User: The only tryptophan in this bacterial DUF4160 domain-containing protein sits in a helix, at a site that also takes in nearby strands and loops. What does an antibody Fv need to bind there?

Target: MPKLFEYLGIIIMFYSNEHEPIHVHGKFQGMESKAELIIIDGKLVDILIKEVRGKRPLEPAKQKDFKEFVAAFSDQIIQRWIDYFVYHKSITCIHIEGRVKR

Starting Fv: VH: EVQLVQSGAEVKKPGESLKISCKGSGYSFKYVLIGWVRQMPGKGLEWMGMITPNGGDTRYSPSFQGQVTISADKSITTAYLQWSSLKASDTAMYYCARIKIYGGELIVDPWGQGTLVTVSS VL: DIVMTQTPLSSPVTLGQPASISCRSSQSLYTGFLGNQLSWLQQRPGQPPRLLIYKVSNRFSGVPDRFSGSGAGTDFTLKISRVEAEDVGVYYCMQLGFGPWTFGGGTKVEIK

A model of the two together, with the target as the first chain:
């Protein structure tokens, strides 16, 4: 699955399962968490952080960084999901410098 | 509740321009796609293309690439289908439809009521 | 482009009897991560299309349970267990797995 972003050492990338909400994984030094983007009637209504089976979750500080990034970049994440899965476009990883603003 | 309302029927001559609309209500235009479908008289459905209104990206079926322009105005939740020079063979019913994305599912609902375009001398 | 072939082209059915519509694709519709993105639409006379079934077998909201979908890969079926008068119309399969999205040619269901 393609890498979407690198942010504060966290690699954000797509994974896909047939029966799950749109989600991304955040990977850092062998730890991993996922963020589910809950969309109802075209509106993002929640972002849920979940554990990944068989993986140690991100440490609290990194988990906070991950959630803040997903919230700030949710629009680009969803648009790139469409680009990749619906339009079959290639995805280029973007390195994000500095902290995102909420 | 969720609706797509299309502009009214059009009677045109070959060579004229036309822009028809598809206005959405009851949902956010943000994380959806809007597609356009042609149905020629007595014929089946043909996928023309689609737009991601939030990103402005469009994708056309090859037979419609260069023949029509699909666009959107998110400020009024409206998608458009446009011809610069109509041909008699453009006579058809045109539908818009929303493509909703949820967890790996592509859901084509609702559909607009259709816009009949008649092009004749 | 993926060609979608529907059979039969016309299906006259006695009221209350089953109907079965086949849709075959020119290549597998299995996308792995999205599964088989195959939908079934109904177009009643004089009306726009409406969604019946998405992703092969999922009934859309408000669709009666007499409608069911099945299949995988290249071979898909829509079944109506007991045809009612309101089921008259043209049924289309549609693939959404690979660009450009394409429809089957349609199957007209009518009451004998």
């Amino acid at each position: 699955m393609p890498k979407l972003f690198e942010y504060l050492g966290i690699i954000i990338m797509f994974y896909s399962n047939e029966h799950e909400p749109i989600h991304v994984h955040g990977k850092f030094q062998g730890m991993e968490s996922k963020a589910e983007l809950i969309i109802i009637d075209g509106k993002l209504v929640d972002i849920l952080i979940k554990e990944v089976r068989g993986k140690r979750p991100l440490e609290p500080a990194k988990q906070k960084d991950f959630k803040e990034f997903v919230a700030a970049f949710s629009d680009q994440i969803i648009q790139r999901w469409i680009d990749y899965f619906v339009y079959h476009k290639s995805i280029t990883c973007i390195h994000i410098e500095g902290r995102v603003k909420r | 509740e969720v609706q797509l309302v299309q502009s009214g029927a059009e009677v045109k001559k070959p060579g004229e321009s036309l822009k028809i609309s598809c206005k959405g209500s009851g949902y956010s235009f943000k994380y959806v796609l809007i597609g356009w479908v042609r149905q020629m008289p007595g014929k089946g459905l043909e996928w023309m293309g689609m737009i991601t209104p939030n990103g402005g990206d469009t994708r056309y079926s090859p037979s419609f690439q260069g023949q029509v322009t699909i666009s959107a105005d998110k400020s009024i939740t409206t998608a458009y289908l446009q011809w610069s020079s109509l041909k008699a063979s453009d006579t058809a019913m045109y539908y818009c439809a929303r493509i909703k994305i949820y967890g790996g599912e592509l859901i084509v609902d609702p559909w607009g009521q259709g816009t009949l375009v008649t092009v004749s001398s | 482009d993926i060609v979608m072939t529907q059979t039969p082209l016309s299906s006259p059915v006695t009221l209350g009897q089953p109907a079965s519509i086949s849709c075959r694709s020119s290549q597998s519709l299995y996308t792995g991560f999205l599964g088989n993105q195959l939908s079934w639409l109904q177009q009643r006379p004089g009306q726009p299309p409406r969604l019946l079934i998405y992703k092969v077998s999922n009934r859309f909201s408000g669709v009666p349970d007499r409608f069911s979908g099945s299949g995988a890969g290249t071979d898909f079926t829509l079944k109506i267990s007991r045809v009612e008068a309101e089921d008259v119309g043209v049924y289309y399969c549609m693939q959404l797995g690979f660009g450009p999205w394409t429809f089957g040619g349609g199957t007209k269901v009518e009451i004998k």

Expert: Comparing swaps can suggest an answer, though none of these binders has been made or assayed, and every structure and outcome is computed. Each candidate is built on the best design so far, called the reference, and judged against it. HC and LC mark the binder's heavy and light chains, numbered sequentially rather than by an antibody scheme.

User: True or false: with LC Phe98 to Asn, the binder is predicted to bind less well than the reference.

Expert: False; it is predicted to bind about as well. This CDR-L3 swap trades an aromatic ring for a small amide. Neither version can be placed reliably on the target, so there are no contacts to compare. The starting design remains the reference.

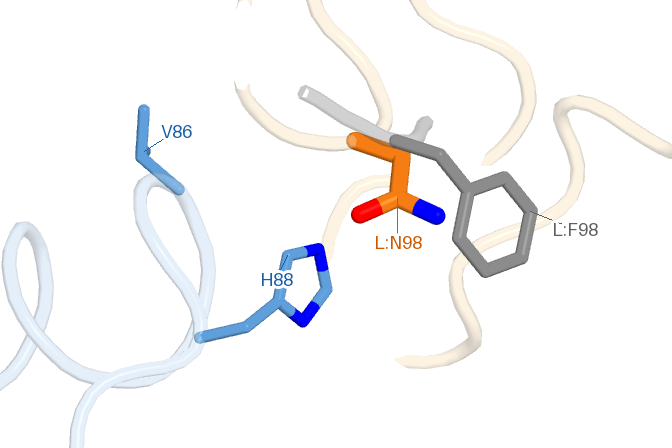
LC Phe98 to Asn near target Val86 and His88, with the old side chain gray, the new one orange and target residues blue. Each close-up shows one of several predicted models, with close polar atoms joined by dashes; the text goes by what most predictions agree on, which may be fewer bonds.

User: Would you expect HC Ser28 to Asp to help the binder engage the target?

Expert: No, predicted engagement seems unaffected. In CDR-H1, the aspartate forms a backbone-to-backbone hydrogen bond with target Asp41 and rests against target Gly42 and Lys43. The serine version has no dependable pose for comparison, and the swap is not kept.

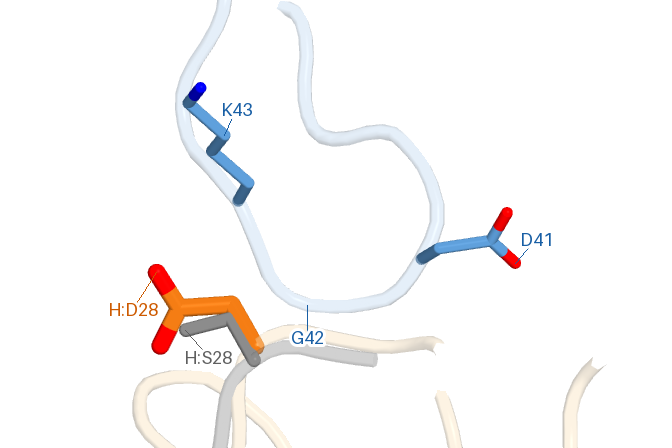
HC Ser28 to Asp beside target Asp41, Gly42 and Lys43.

User: Does HC Tyr27 to His impair binding?

Expert: No, predicted binding is left intact. Histidine puts a smaller, more polar ring into CDR-H1, but how either version sits on the target is uncertain. HC Tyr27 stays.

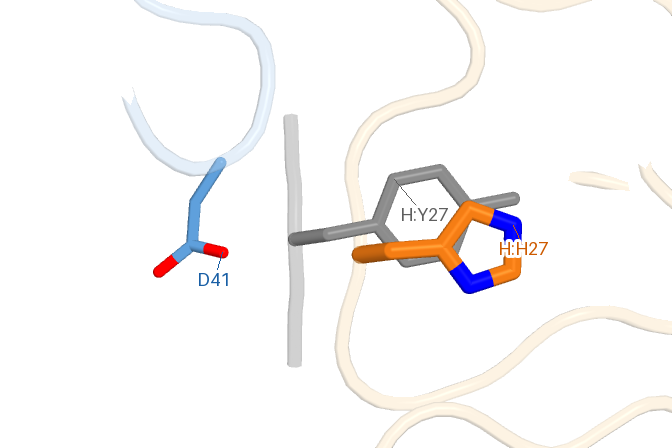
HC Tyr27 to His beside target Asp41.

User: Is binding gained or reduced with HC Ser28 to Arg?

Expert: Reduced, by prediction, so serine stays. Neither pose is reliable, but the aspartate candidate places this position near target Lys43. Repulsion between positive charges could explain why arginine fares worse than serine or aspartate.

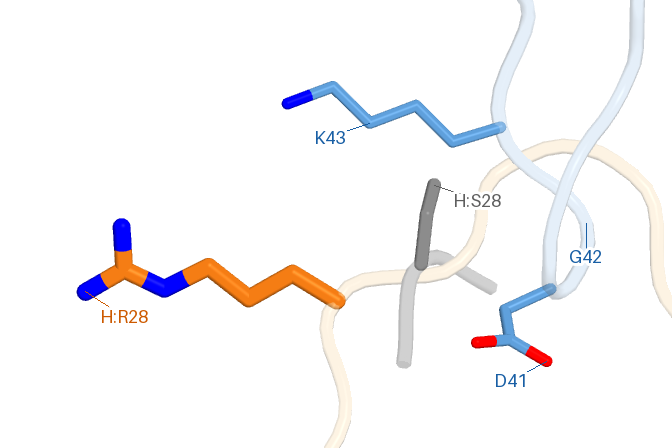
HC Ser28 to Arg with target Asp41, Gly42 and Lys43.

User: Is HC Tyr31 to Asp predicted to strengthen or weaken binding?

Expert: It is predicted to weaken it, and the reference stands. This CDR-H1 swap replaces a broad ring with a short acid. That may cost packing surface, though neither version has a settled pose to show it.

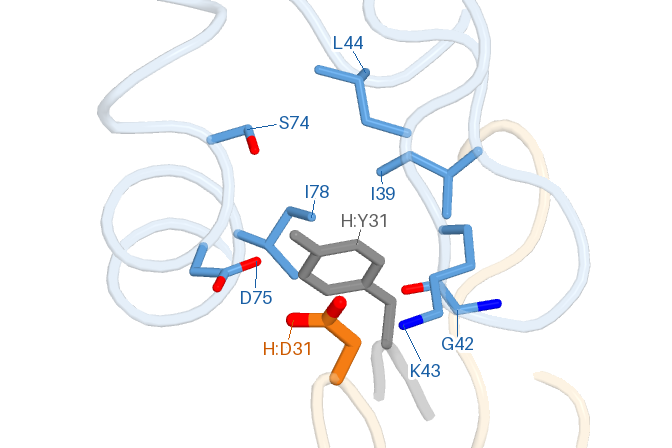
HC Tyr31 to Asp among target Ile39, Gly42, Asp75 and Ile78.

User: Describe how the candidate with LC Phe33 to Arg binds compared with the reference.

Expert: It is predicted to bind far more tightly, and it becomes the reference. Where the phenylalanine version has no clear placement, this CDR-L1 arginine hydrogen-bonds to the backbone of target Tyr84 and Lys89 and lies against target Tyr84, Phe85 and His88. Backbone carbonyls are often exposed where a helix ends, as one does here. Arginine can donate hydrogen bonds to them and a phenyl ring cannot, which probably accounts for the gain.

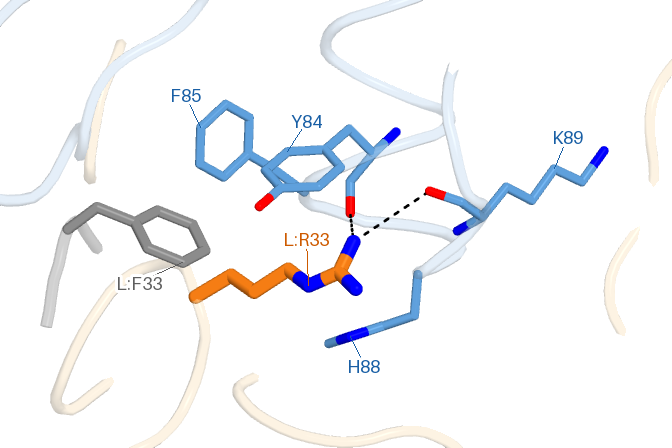
LC Phe33 to Arg with target Tyr84, Phe85, His88 and Lys89, the old binder laid onto the new pose.

User: True or false: with HC Leu106 to Thr, the binder no longer binds as well as the reference.

Expert: True; predicted binding is far weaker, so leucine stays. This CDR-H3 leucine only grazes target Val86, and threonine makes no lasting contact. Elsewhere, HC Ile101 loses its packing against target Ile22, and LC Arg33 loses its bond to the backbone of target Lys89. The leucine may therefore brace the binding loops, a job for which a smaller, polar side chain is less suited.

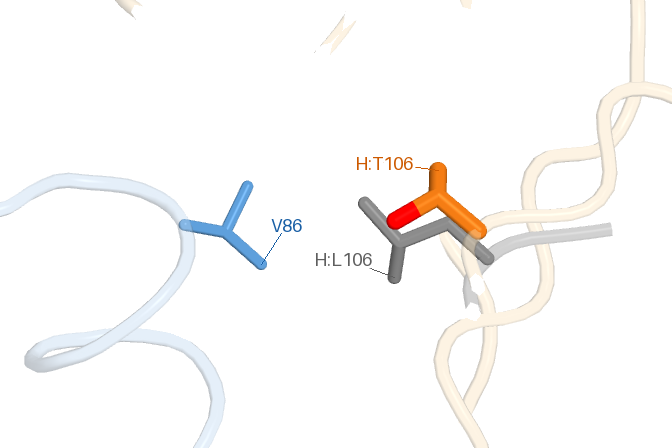
HC Leu106 to Thr near target Val86.

User: Would you expect HC Tyr31 to Gln to help engagement?

Expert: No, it is expected to hinder engagement severely. The tyrosine nestles against target Ile39, Gly42, Asp75 and Ile78 and hydrogen-bonds to that aspartate, whereas the glutamine candidate cannot be placed with confidence. Both glutamine and aspartate fall short here, suggesting that a polar group cannot stand in for the ring. HC Tyr31 is retained.

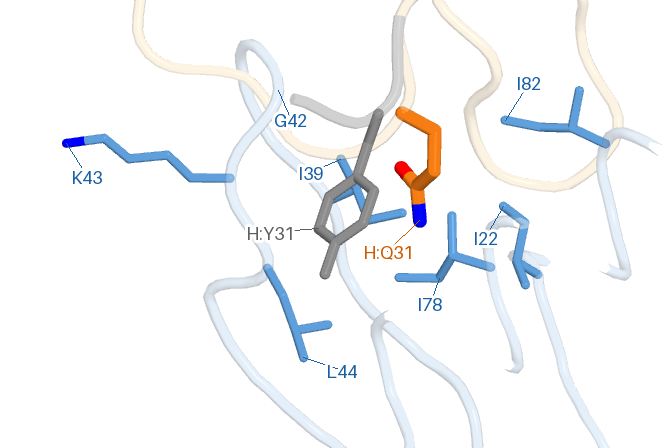
HC Tyr31 to Gln, laid onto the earlier design's pose, near target Ile39, Gly42, Leu44 and Ile78.

User: Does LC Leu34 to Val impair binding?

Expert: Yes, modelled binding is impaired, and leucine stays. From CDR-L1, leucine reaches target Asn17, Trp81 and Phe85, while the shorter valine keeps only the phenylalanine. LC Arg33 trades its packing on target His88 for a hydrogen bond and loses its bond to the target Lys89 backbone. HC Met50 also leaves target Val86, although LC Tyr30 gains a hydrogen bond to target Glu18. The new polar contacts apparently do not repay the lost packing.

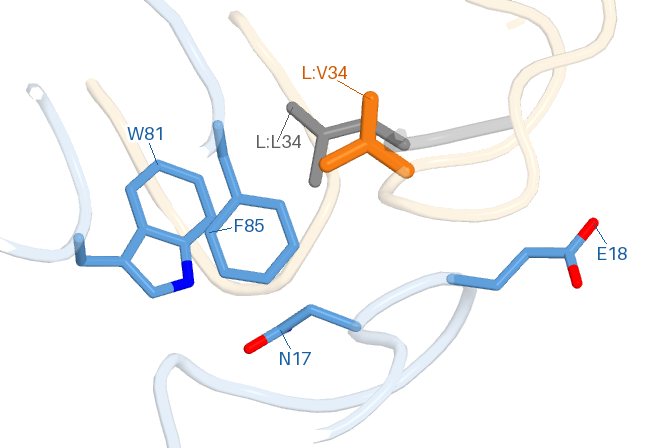
LC Leu34 to Val with target Asn17, Glu18, Trp81 and Phe85.

User: Is binding gained or reduced with HC Tyr102 to Gly?

Expert: Gained, by a large predicted margin, making this the new reference. The CDR-H3 tyrosine merely brushes target Ile39 and Ile40, whereas glycine forms a backbone-to-backbone hydrogen bond with target Ile22. HC Tyr31 adds a backbone bond with target Gly42 and packing against target Leu44. Target Asp75 loses a salt bridge to HC Lys30 but gains a hydrogen bond from HC Asn54. Replacing a bulky, little-used ring with flexible glycine plausibly lets the heavy chain settle closer.

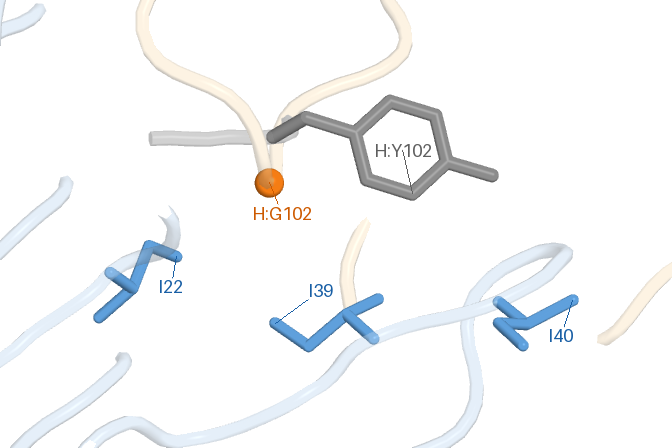
HC Tyr102 to Gly near target Ile22, Ile39 and Ile40.

User: Is HC Leu33 to His predicted to strengthen or weaken binding?

Expert: It is predicted to weaken it greatly, so the swap is dropped. This CDR-H1 leucine sits against target Ile82 and Tyr87, and with histidine the binder has no trustworthy pose. A rigid, polar ring is probably a poor match for that hydrophobic face of the helix.

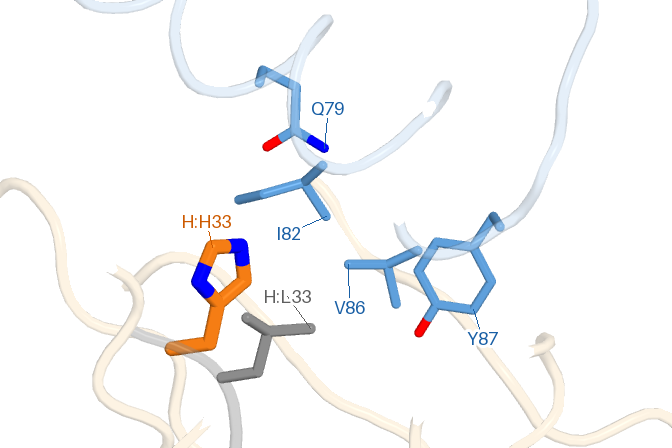
HC Leu33 to His with target Gln79, Ile82, Val86 and Tyr87.

User: How does the candidate with LC Gly97 to Ser bind compared with the reference?

Expert: It is modelled to bind much as the reference does. Either CDR-L3 residue hydrogen-bonds to target His88 through its own backbone, which needs no side chain. With serine, LC Tyr30 meets target Glu18, and LC Arg33 adds hydrogen bonds with target Asn17 and Tyr84. These extra contacts bring no clear benefit, and glycine stays.

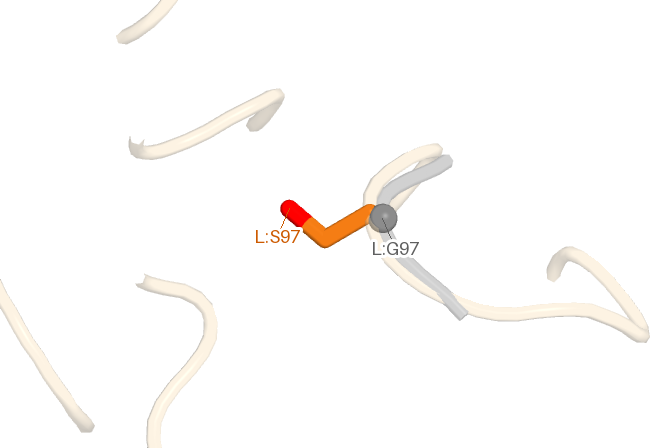
LC Gly97 to Ser, with no target residue close enough to draw.

User: True or false: HC Ser28 to Asp, made on the current reference, leaves the binder binding less well.

Expert: False; predicted binding is again about equal. Both residues pair backbones with target Asp41 and lie against target Gly42 and Lys43. The contact seems to rest largely on the main chain, and serine is kept.

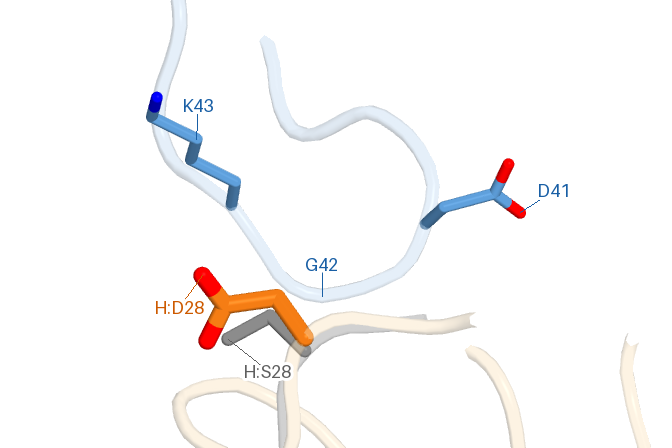
HC Ser28 to Asp alongside target Asp41, Gly42 and Lys43.

User: Would you expect HC Gly103 to Lys to help engagement?

Expert: No, computed engagement is essentially unaffected. This CDR-H3 glycine skims the target loop from Glu18 to Pro21, and lysine skims only target Glu20 and Pro21. Despite the nearby acids, no salt bridge appears, which may be why the charge adds nothing. Glycine stays.

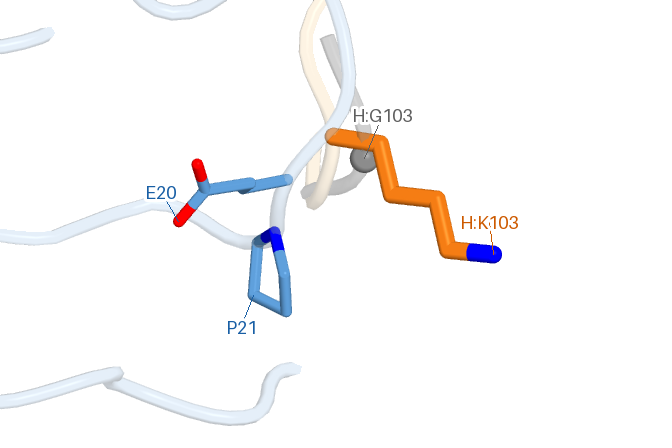
HC Gly103 to Lys near target Glu20 and Pro21.

User: Does HC Lys100 to Asp impair binding?

Expert: No, it improves predicted binding and is carried into the reference. Neither CDR-H3 residue holds a steady contact with the target. Nearby, however, HC Arg98 gains a salt bridge with target Asp41, and HC Glu105 gains a hydrogen bond to target His19. The bonds from HC Gly102 to target Ile22 and from LC Lys55 to target Glu18 are lost. The charge reversal seems to act indirectly, perhaps by rearranging the loop's charged side chains.

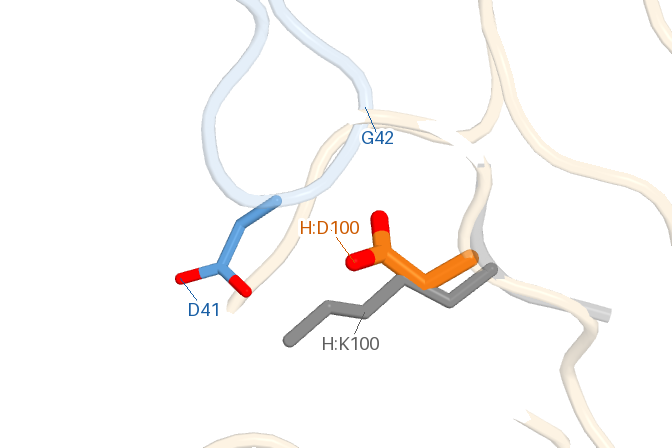
HC Lys100 to Asp with target Asp41 and Gly42.

User: Is binding gained or reduced with HC Gly26 to Leu?

Expert: Neither; the prediction is about unchanged. At the edge of CDR-H1, glycine scarcely reaches target Asp41, and leucine finds no stable partner on the target. The added bulk probably lies outside the interface, and the swap is set aside.

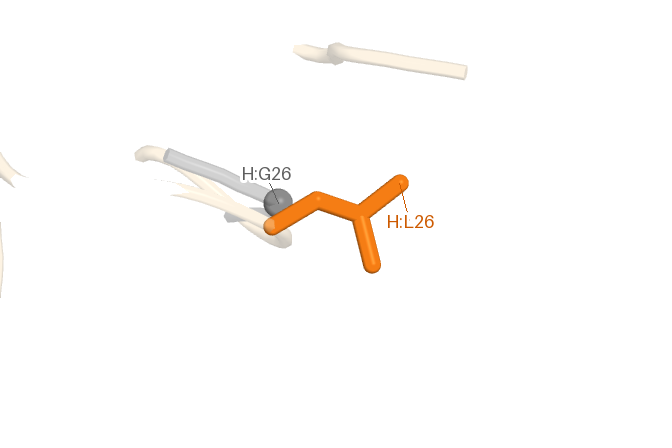
HC Gly26 to Leu, with no target residue near enough to show.

User: Is LC Arg33 to Tyr predicted to strengthen or weaken binding?

Expert: It is predicted to weaken it, so arginine stays. Tyrosine still touches target Phe85 and picks up target Met1, Tyr15 and Ser16, while the HC Thr52 backbone gains a hydrogen bond to target Tyr87. But arginine's bonds to the backbone of target Tyr84 and Lys89 disappear, along with its packing against target Tyr84 and His88. With phenylalanine also inferior, the helix end appears to prefer a long, positively charged donor to an aromatic ring.

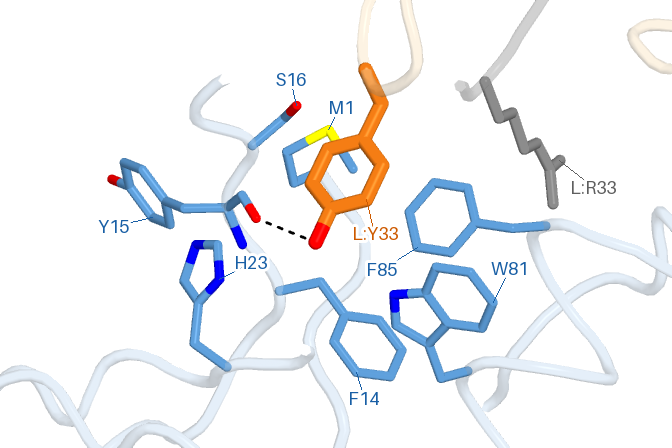
LC Arg33 to Tyr near target Met1, Tyr15, Ser16 and Phe85, the old binder laid onto the new pose.

User: Which candidate ranks best overall?

Expert: The one combining LC Phe33 to Arg, HC Tyr102 to Gly and HC Lys100 to Asp. It is predicted to bind far better than the starting design, with a confidently modelled interface.

Its sequence: VH: EVQLVQSGAEVKKPGESLKISCKGSGYSFKYVLIGWVRQMPGKGLEWMGMITPNGGDTRYSPSFQGQVTISADKSITTAYLQWSSLKASDTAMYYCARIDIGGGELIVDPWGQGTLVTVSS VL: DIVMTQTPLSSPVTLGQPASISCRSSQSLYTGRLGNQLSWLQQRPGQPPRLLIYKVSNRFSGVPDRFSGSGAGTDFTLKISRVEAEDVGVYYCMQLGFGPWTFGGGTKVEIK

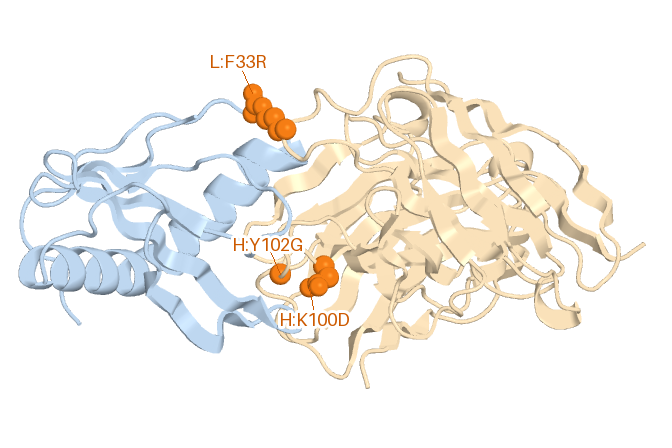
The whole final complex, with the target pale blue, the binder pale orange and side chains that differ from the start as orange spheres.

User: What does this target want from a binder?

Expert: The predictions favor hydrophobic packing along the target's helix, with polar anchors on either side. HC Leu33 covers target Ile82 and Tyr87, LC Leu34 covers target Trp81 and Phe85, and HC Ile101 meets target Ile22, Trp81 and Ile82. On one side, LC Arg33 bonds to the backbone where the helix ends. On the other, HC Tyr31 sets its ring among target Ile39, Leu44 and Ile78 and bonds to target Asp75, while HC Arg98 and the HC Ser28 backbone hold target Asp41.

In CDR-H3, the predictions favor residues that seem to shape the loop: an acidic HC Asp100, a minimal HC Gly102 and a hydrophobic HC Leu106. They disfavor polar replacements for HC Tyr31, HC Leu33 or HC Leu106, a shorter side chain at LC Leu34, arginine in place of HC Ser28, and aromatic rings in place of LC Arg33 or HC Gly102.